The target is a PAS domain-containing protein from Alphaproteobacteria, possibly just one domain of it.

Target sequence: MIADCDTNDIQLDTADASRGVFECQLYEYWQGIHPGDGRLPGRQHFDPIDLGTQHVHLLPHLWLVDVERQPLRFRLRLVGGNVHMTSPFARAGHYIDEFIDTAVRTETLHTSFARLVETRQPEFRRGHPRVPSNRRVRELSRLSLPLASDGSRVDMILNITTYAWKSANEVALKEAC

Starting binder, a 68-residue minibinder: DRAERRRAFRAAIREYAEEYAVEHGLSPDNVTVDDEDDRFVVRVYDDDGDPVLEIVLEWEDDELTPLL

Predicted complex (target, then binder):
């Protein structure tokens, strides 16, 4: 289930008509790859070529993390190009808690991931960035979807992140002296 | 068959990047493609030289695992 935050009436520079479409497309794909019988899909059911053939525009926005336990940690496995460009500290092979300057910021992301692992339910957030990111980002949306290789124990999280960028007027006002 | 799937996928990515550039008022010269046997990278740059779109695919020899 996708839970939308009420984002407000602020005009966005990106194609606002497409907001939520990427998340819905990924959600529908994720629903379609369920093996049935109440089991979650695993990494083995996720085929980026099949997804990309249907919705190539999603690819730069996808990112995957591995779930490690004892202690609970989330290790970046795959980071789409636009996610990496927008949050350069997000690199494959690194843990989200390695962003020490963002410990306060990543606690919300960590808490959301911990809840996803516990409940086996999707998580959704829309709001101001809570992780280090490009200063021109006004707002981001993140949909996170559980994956379980054995159908039950979440071992990977499939994410999509989209961005609303500050307008040229907002940037020009900031730079005016 | 698998080679054809990969080729079609690369073509779709290139086409998307070109469309992205047009939608953002950018020249085809702002699109770069680096196409190698086990790596395919498409980027779109704005007129200031900053990347605005990036798609990276990498494959291992015996596995089709597009990496983003």

The target's site includes a helical stretch with acidic Asp47 and Asp50 and nonpolar Ile49, Val56, Leu59 and Pro60. It continues over a strand carrying Leu78 and Val79 to a helix bearing Asn82, His84 and Met85. All structures and binding outcomes here are computed predictions, not measurements.

## Variant 1: threonine in the tail

The swap L67T is predicted to impair binding. In the binder's tail, both side chains rest against the target's Leu78, but the smaller, more polar threonine is probably a poorer partner for it.

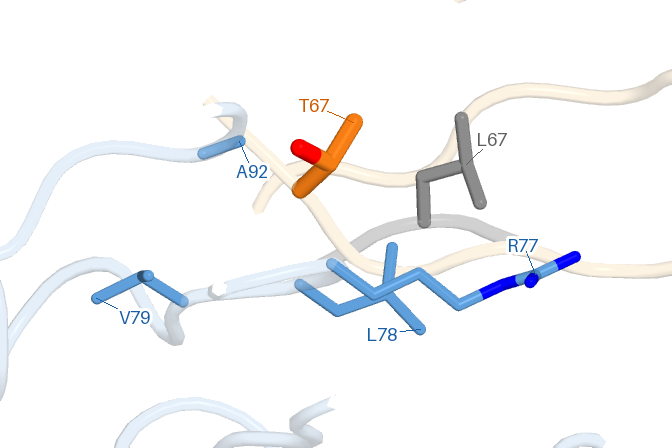
L67T, with the old side chain gray, the new one orange, and target residues Arg77, Leu78, Val79 and Ala92 blue. Throughout, dashed lines are the polar contacts of just the one model drawn; only those that persist from model to model count as bonds in the text.

## Variant 2: helix, strands and tail

With F9L, V41K, E54M and P66L, predicted affinity increases, and all four swaps carry forward. On the binder's first helix, Leu9 keeps the target's Ile49 and Gly52 and trades Leu59 for Thr53. On its third strand, Met54 lies against target Gly81 and Met85 as glutamate did, plausibly suiting them better without the charge. Binder position 66 leaves target Pro48 to graze Leu78, while position 41 stays outside the interface. No swap can be credited alone.

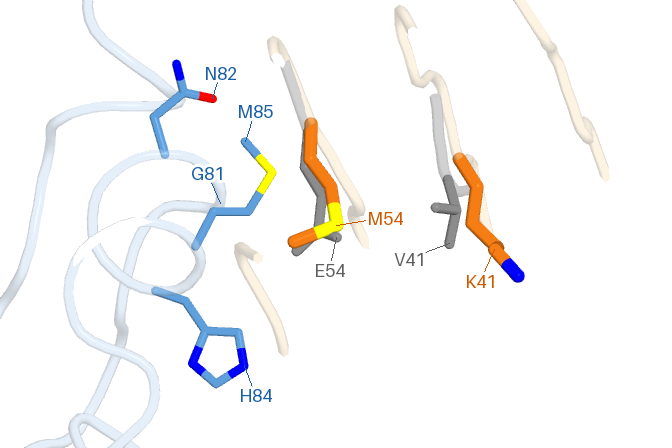
E54M and V41K, with target Gly81, Asn82, His84 and Met85.

## Variant 3: four scattered positions

Combining L9I, V52Y, E63R and L68S is predicted to be strongly deleterious. Previously, binder Leu9 met target Ile49, Gly52 and Thr53, and binder Leu68 met target His84. The variant cannot be placed reliably, so which contacts suffer is unknown.

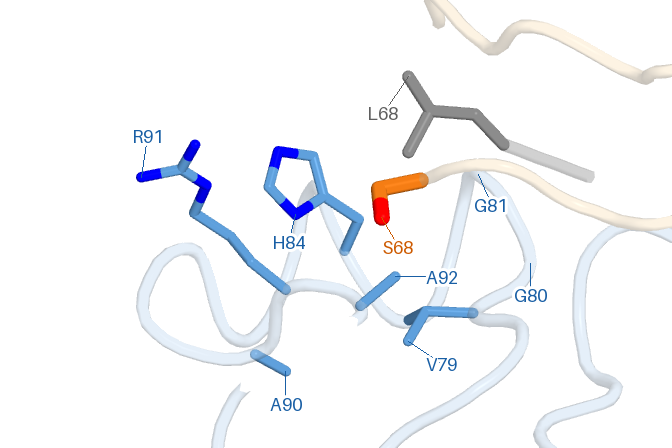
L68S overlaid on the earlier pose, with target Val79, Gly80, His84 and Ala92.

## Variant 4: around the third strand

The predicted effect of R6D, P51H, V52A and L53F is negative. Most contacts at these positions persist, but binder residue 51 loses its backbone hydrogen bond to target Arg135. That loss may contribute, as may the binder's new Asp6 near an acidic part of the target.

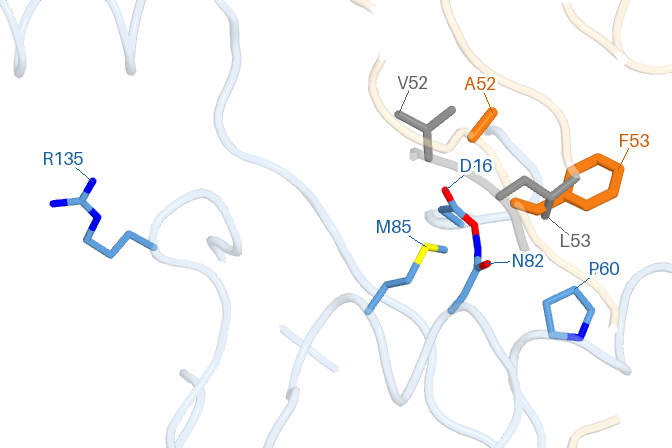
L53F and V52A, with target Pro60, Asn82, Met85 and Arg135.

## Variant 5: along the first helix

With R5L, A12Y and Y16Q, predicted affinity decreases sharply. The swaps remove binder Arg5, which formed a salt bridge with target Asp47, and binder Tyr16, which covered target Val56 and His57. Either loss could matter, but there is no trustworthy model of the new complex.

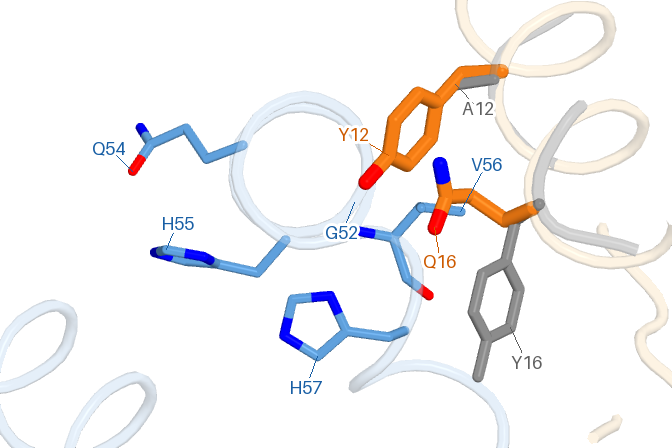
A12Y and Y16Q overlaid on the earlier pose, with target Gly52, Val56 and His57.

## Variant 6: charges and rings

Together, L53E, L66F, L67R and L68F are predicted to impair binding. The phenylalanines broaden the tail's contacts, but binder Arg67 gives up leucine's hold on target Leu78 and Gly80. Binder Glu53 exchanges packing against target Pro60 for a hydrogen bond to Asn82. The lost nonpolar contacts may outweigh the gains.

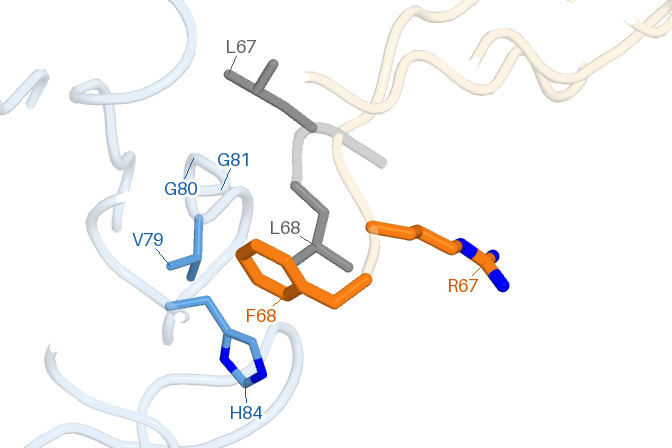
L68F and L67R, the old binder overlaid on the new pose, with target Val79, Gly80 and His84.

## Variant 7: a charge reversal

E58R is predicted to be beneficial and joins the best design so far. Neither side chain at this third-strand position makes steady contact with the target. Elsewhere, binder Leu66 and Leu68 gain contacts with target Leu78 and Val79, respectively, so the effect may be indirect.

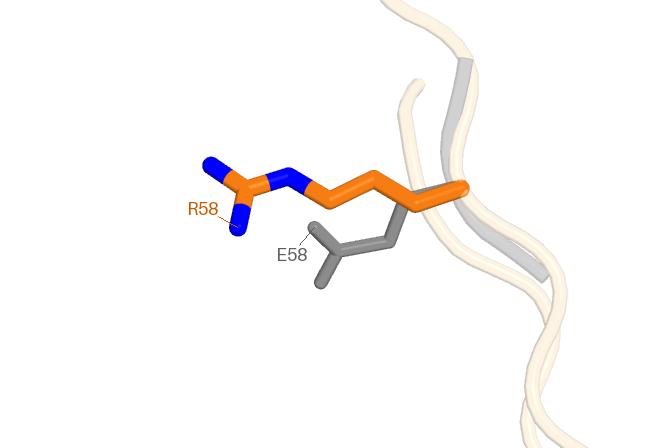
E58R, with no target residue near enough to draw.

## Variant 8: the helix and two loops

L9Q, Y20W, L26Y and L66K give a variant far inferior by the score, with no dependable binding geometry. Binder positions 20 and 26 had no lasting target contact, whereas Leu9 met the target's Ile49 and Leu66 the target's Leu78. Making those two leucines polar is a plausible cause.

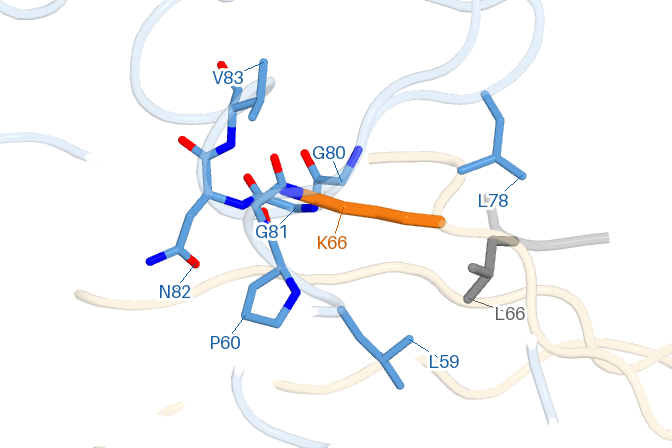
L66K overlaid on the earlier pose, with target Leu59, Pro60 and Leu78.

## Variant 9: loop, strand and tail

Predicted affinity decreases greatly with G25Y, M54R and L68D. Binder Arg54 keeps methionine's contacts but brings a charge against target Gly81 and Met85. Binder Asp68 lets go of target Val79 and Gly80, and position 25 remains off the interface. Either new charge could be costly.

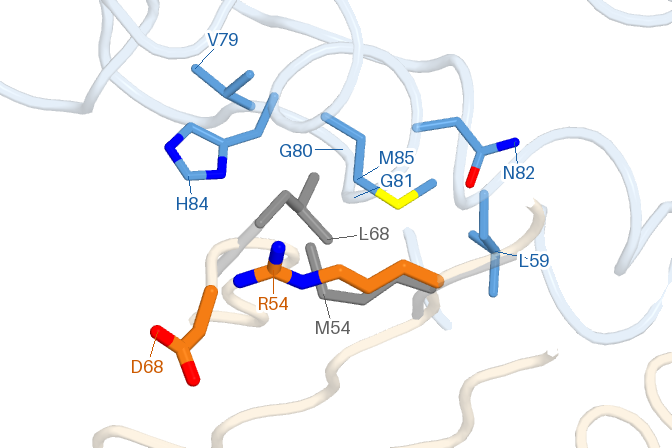
M54R and L68D, with target Val79, Gly80, Gly81 and Met85.

## Variant 10: tyrosine at position 5

R5Y alone has a large negative predicted effect. The binder's arginine formed salt bridges with target Asp47 and Asp50 while leaning on Ile49. Tyrosine only brushes target Ile49 and Thr53, suggesting that this acidic patch prefers a flexible, positive side chain.

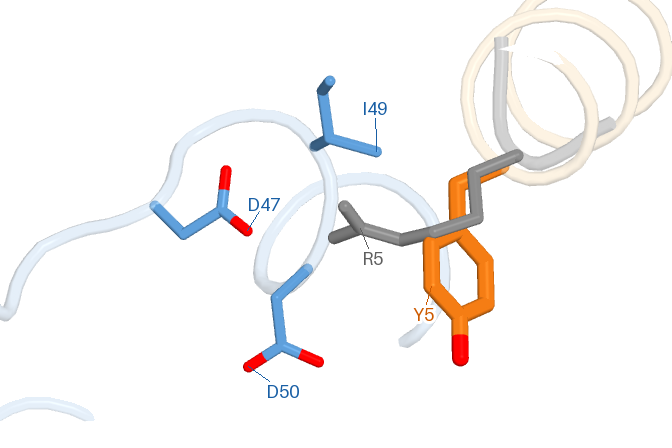
R5Y, with target Asp47, Ile49 and Asp50.

## Variant 11: conservative swaps and tyrosines

R10K, V52I, L66Y and L68Y are together predicted to be neutral, and are not kept. Binder Tyr66 reaches target Pro48 and Leu59 as well as Leu78, and the binder's Tyr68 hydrogen-bonds backbone to backbone with target Val79. Contacts at the other two positions are unchanged. Extra tail contacts evidently need not bring a predicted gain.

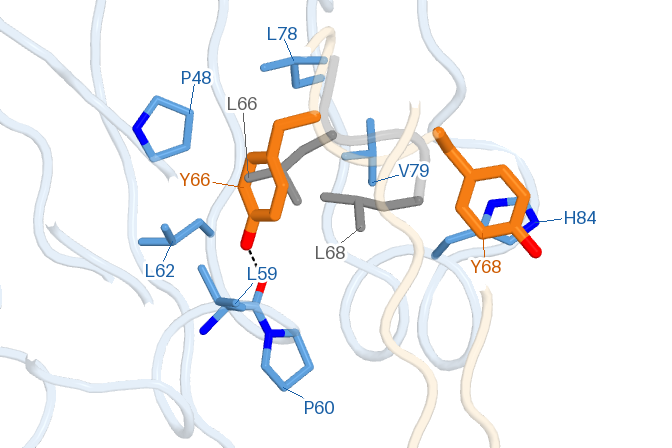
L68Y and L66Y, with target Pro48, Leu59, Leu78, Val79 and His84.

## Variant 12: positions 5, 9 and 66

R5Y, L9S and L66M are predicted to impair binding severely, and the binder's placement becomes uncertain. R5Y was already damaging alone. Shrinking binder Leu9 to serine may also remove nonpolar cover from target Ile49.

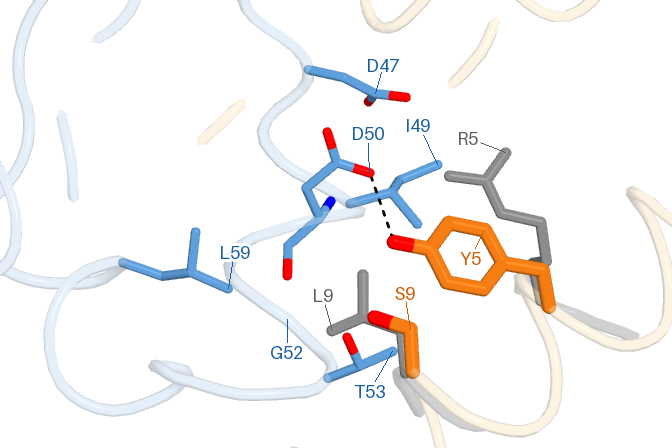
L9S and R5Y, with target Asp47, Ile49, Asp50 and Gly52.

## Variant 13: valines and polar residues

The set R5V, L9V, V52R and L68Q is far inferior by the score. No reliable complex emerges to explain why, though valines would offer neither the charge of binder Arg5 nor the reach of Leu9.

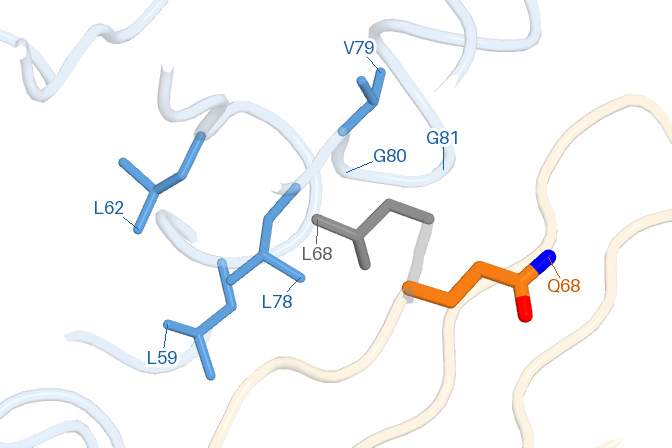
L68Q, with target Leu78, Val79 and Gly80.

## Variant 14: the fourth strand

L64D leaves predicted affinity about the same and is not carried forward. The binder's aspartate still touches target Ile49 but loses leucine's contact with Pro48, which therefore seems dispensable at this position.

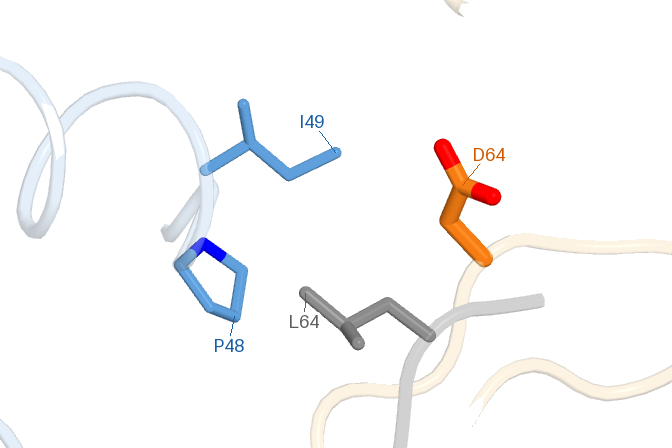
L64D, with target Pro48 and Ile49.

## Variant 15: rearranging charges

The predicted effect of R5K, E23A and L68D is neutral, so the best design so far stands. Binder Lys5 stays against target Ile49 without the salt bridges, hinting that a nearby positive charge suffices. Position 23 remains off the interface. Binder Asp68 again detaches from the target, and its tolerance here points toward M54R or G25Y as the problem in variant 9.

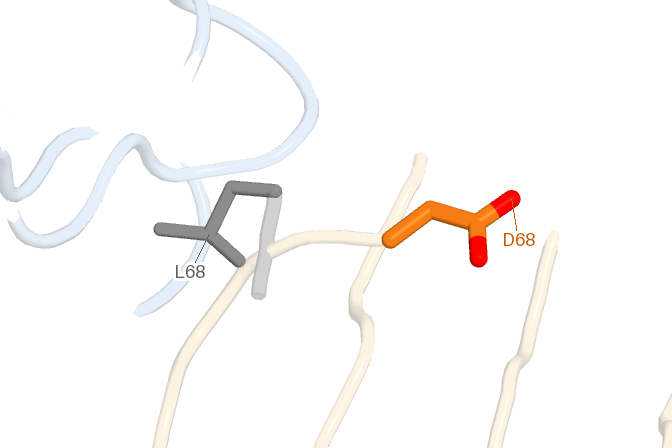
L68D, the old binder overlaid on the new pose, with no target residue near enough to draw.

## Variant 16: three aliphatic side chains

R6L, A12L and V52I are predicted to improve binding, and all are kept. Where binder Ala12 only grazed target Val56, leucine settles against both Thr53 and Val56. Contacts at binder positions 6 and 52 are unchanged, making this fuller packing the likeliest explanation, although A12L is never tested alone.

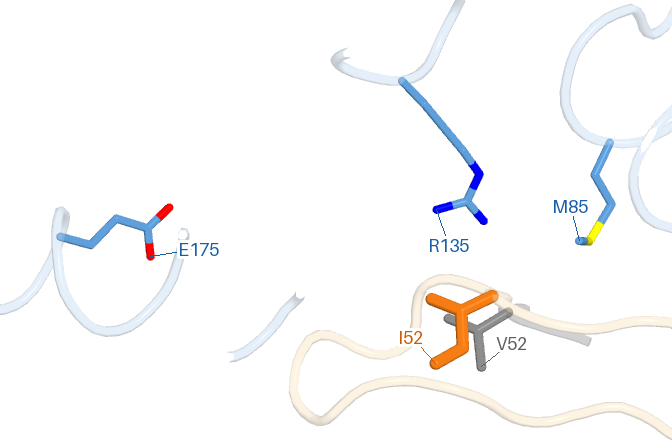
V52I, with target Met85, Arg135 and Glu175.

## Variant 17: glutamate at position 55

I55E is predicted to be strongly deleterious. The binder's third-strand isoleucine sat against target Leu59 and Pro60. Glutamate retains only Pro60, and binder Ile13 also loses target Leu59. A charge probably disrupts this shared hydrophobic cluster.

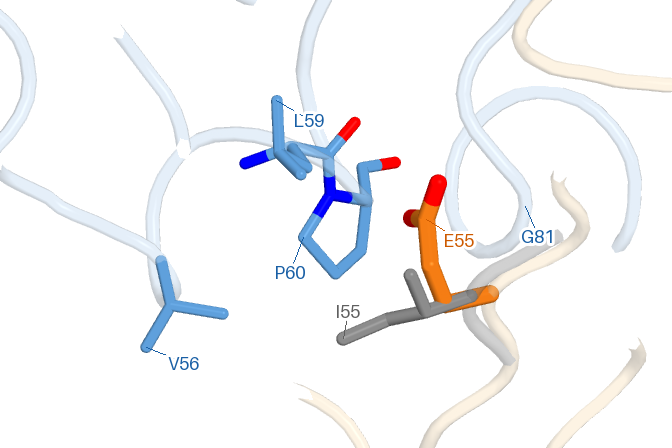
I55E, with target Val56, Leu59, Pro60 and Gly81.

## What this target wants

The best design overall is variant 16, far superior to the start by the score and with a confidently modelled interface. It carries R6L, F9L, A12L, V41K, V52I, E54M, E58R and P66L.

Final sequence: DRAERLRALRALIREYAEEYAVEHGLSPDNVTVDDEDDRFKVRVYDDDGDPILMIVLRWEDDELTLLL

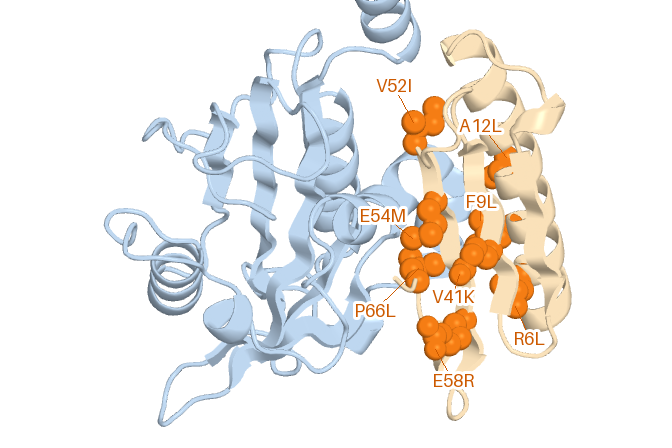
The final complex, with the target pale blue, the binder pale orange and side chains that differ from the start as orange spheres.

The predictions favor a positive side chain at binder position 5, facing the target's Asp47 and Asp50. Along the same helix, binder Leu9, Leu12, Ile13 and Tyr16 supply a largely nonpolar face for target Ile49, Val56 and Leu59. On the third strand, they favor hydrophobic Leu53, Met54 and Ile55 against the target's Leu59, Pro60 and Met85, with backbone hydrogen bonds to its Asn82. In the tail, leucine at position 67 is preferred beside target Leu78, while binder positions 64 and 68 appear more forgiving.

The clearest swaps to avoid are R5Y and I55E, followed by L67T. Evidence from combined swaps also argues, less directly, against other uncharged residues at position 5, polar ones at 9 and charged ones at 53 or 54.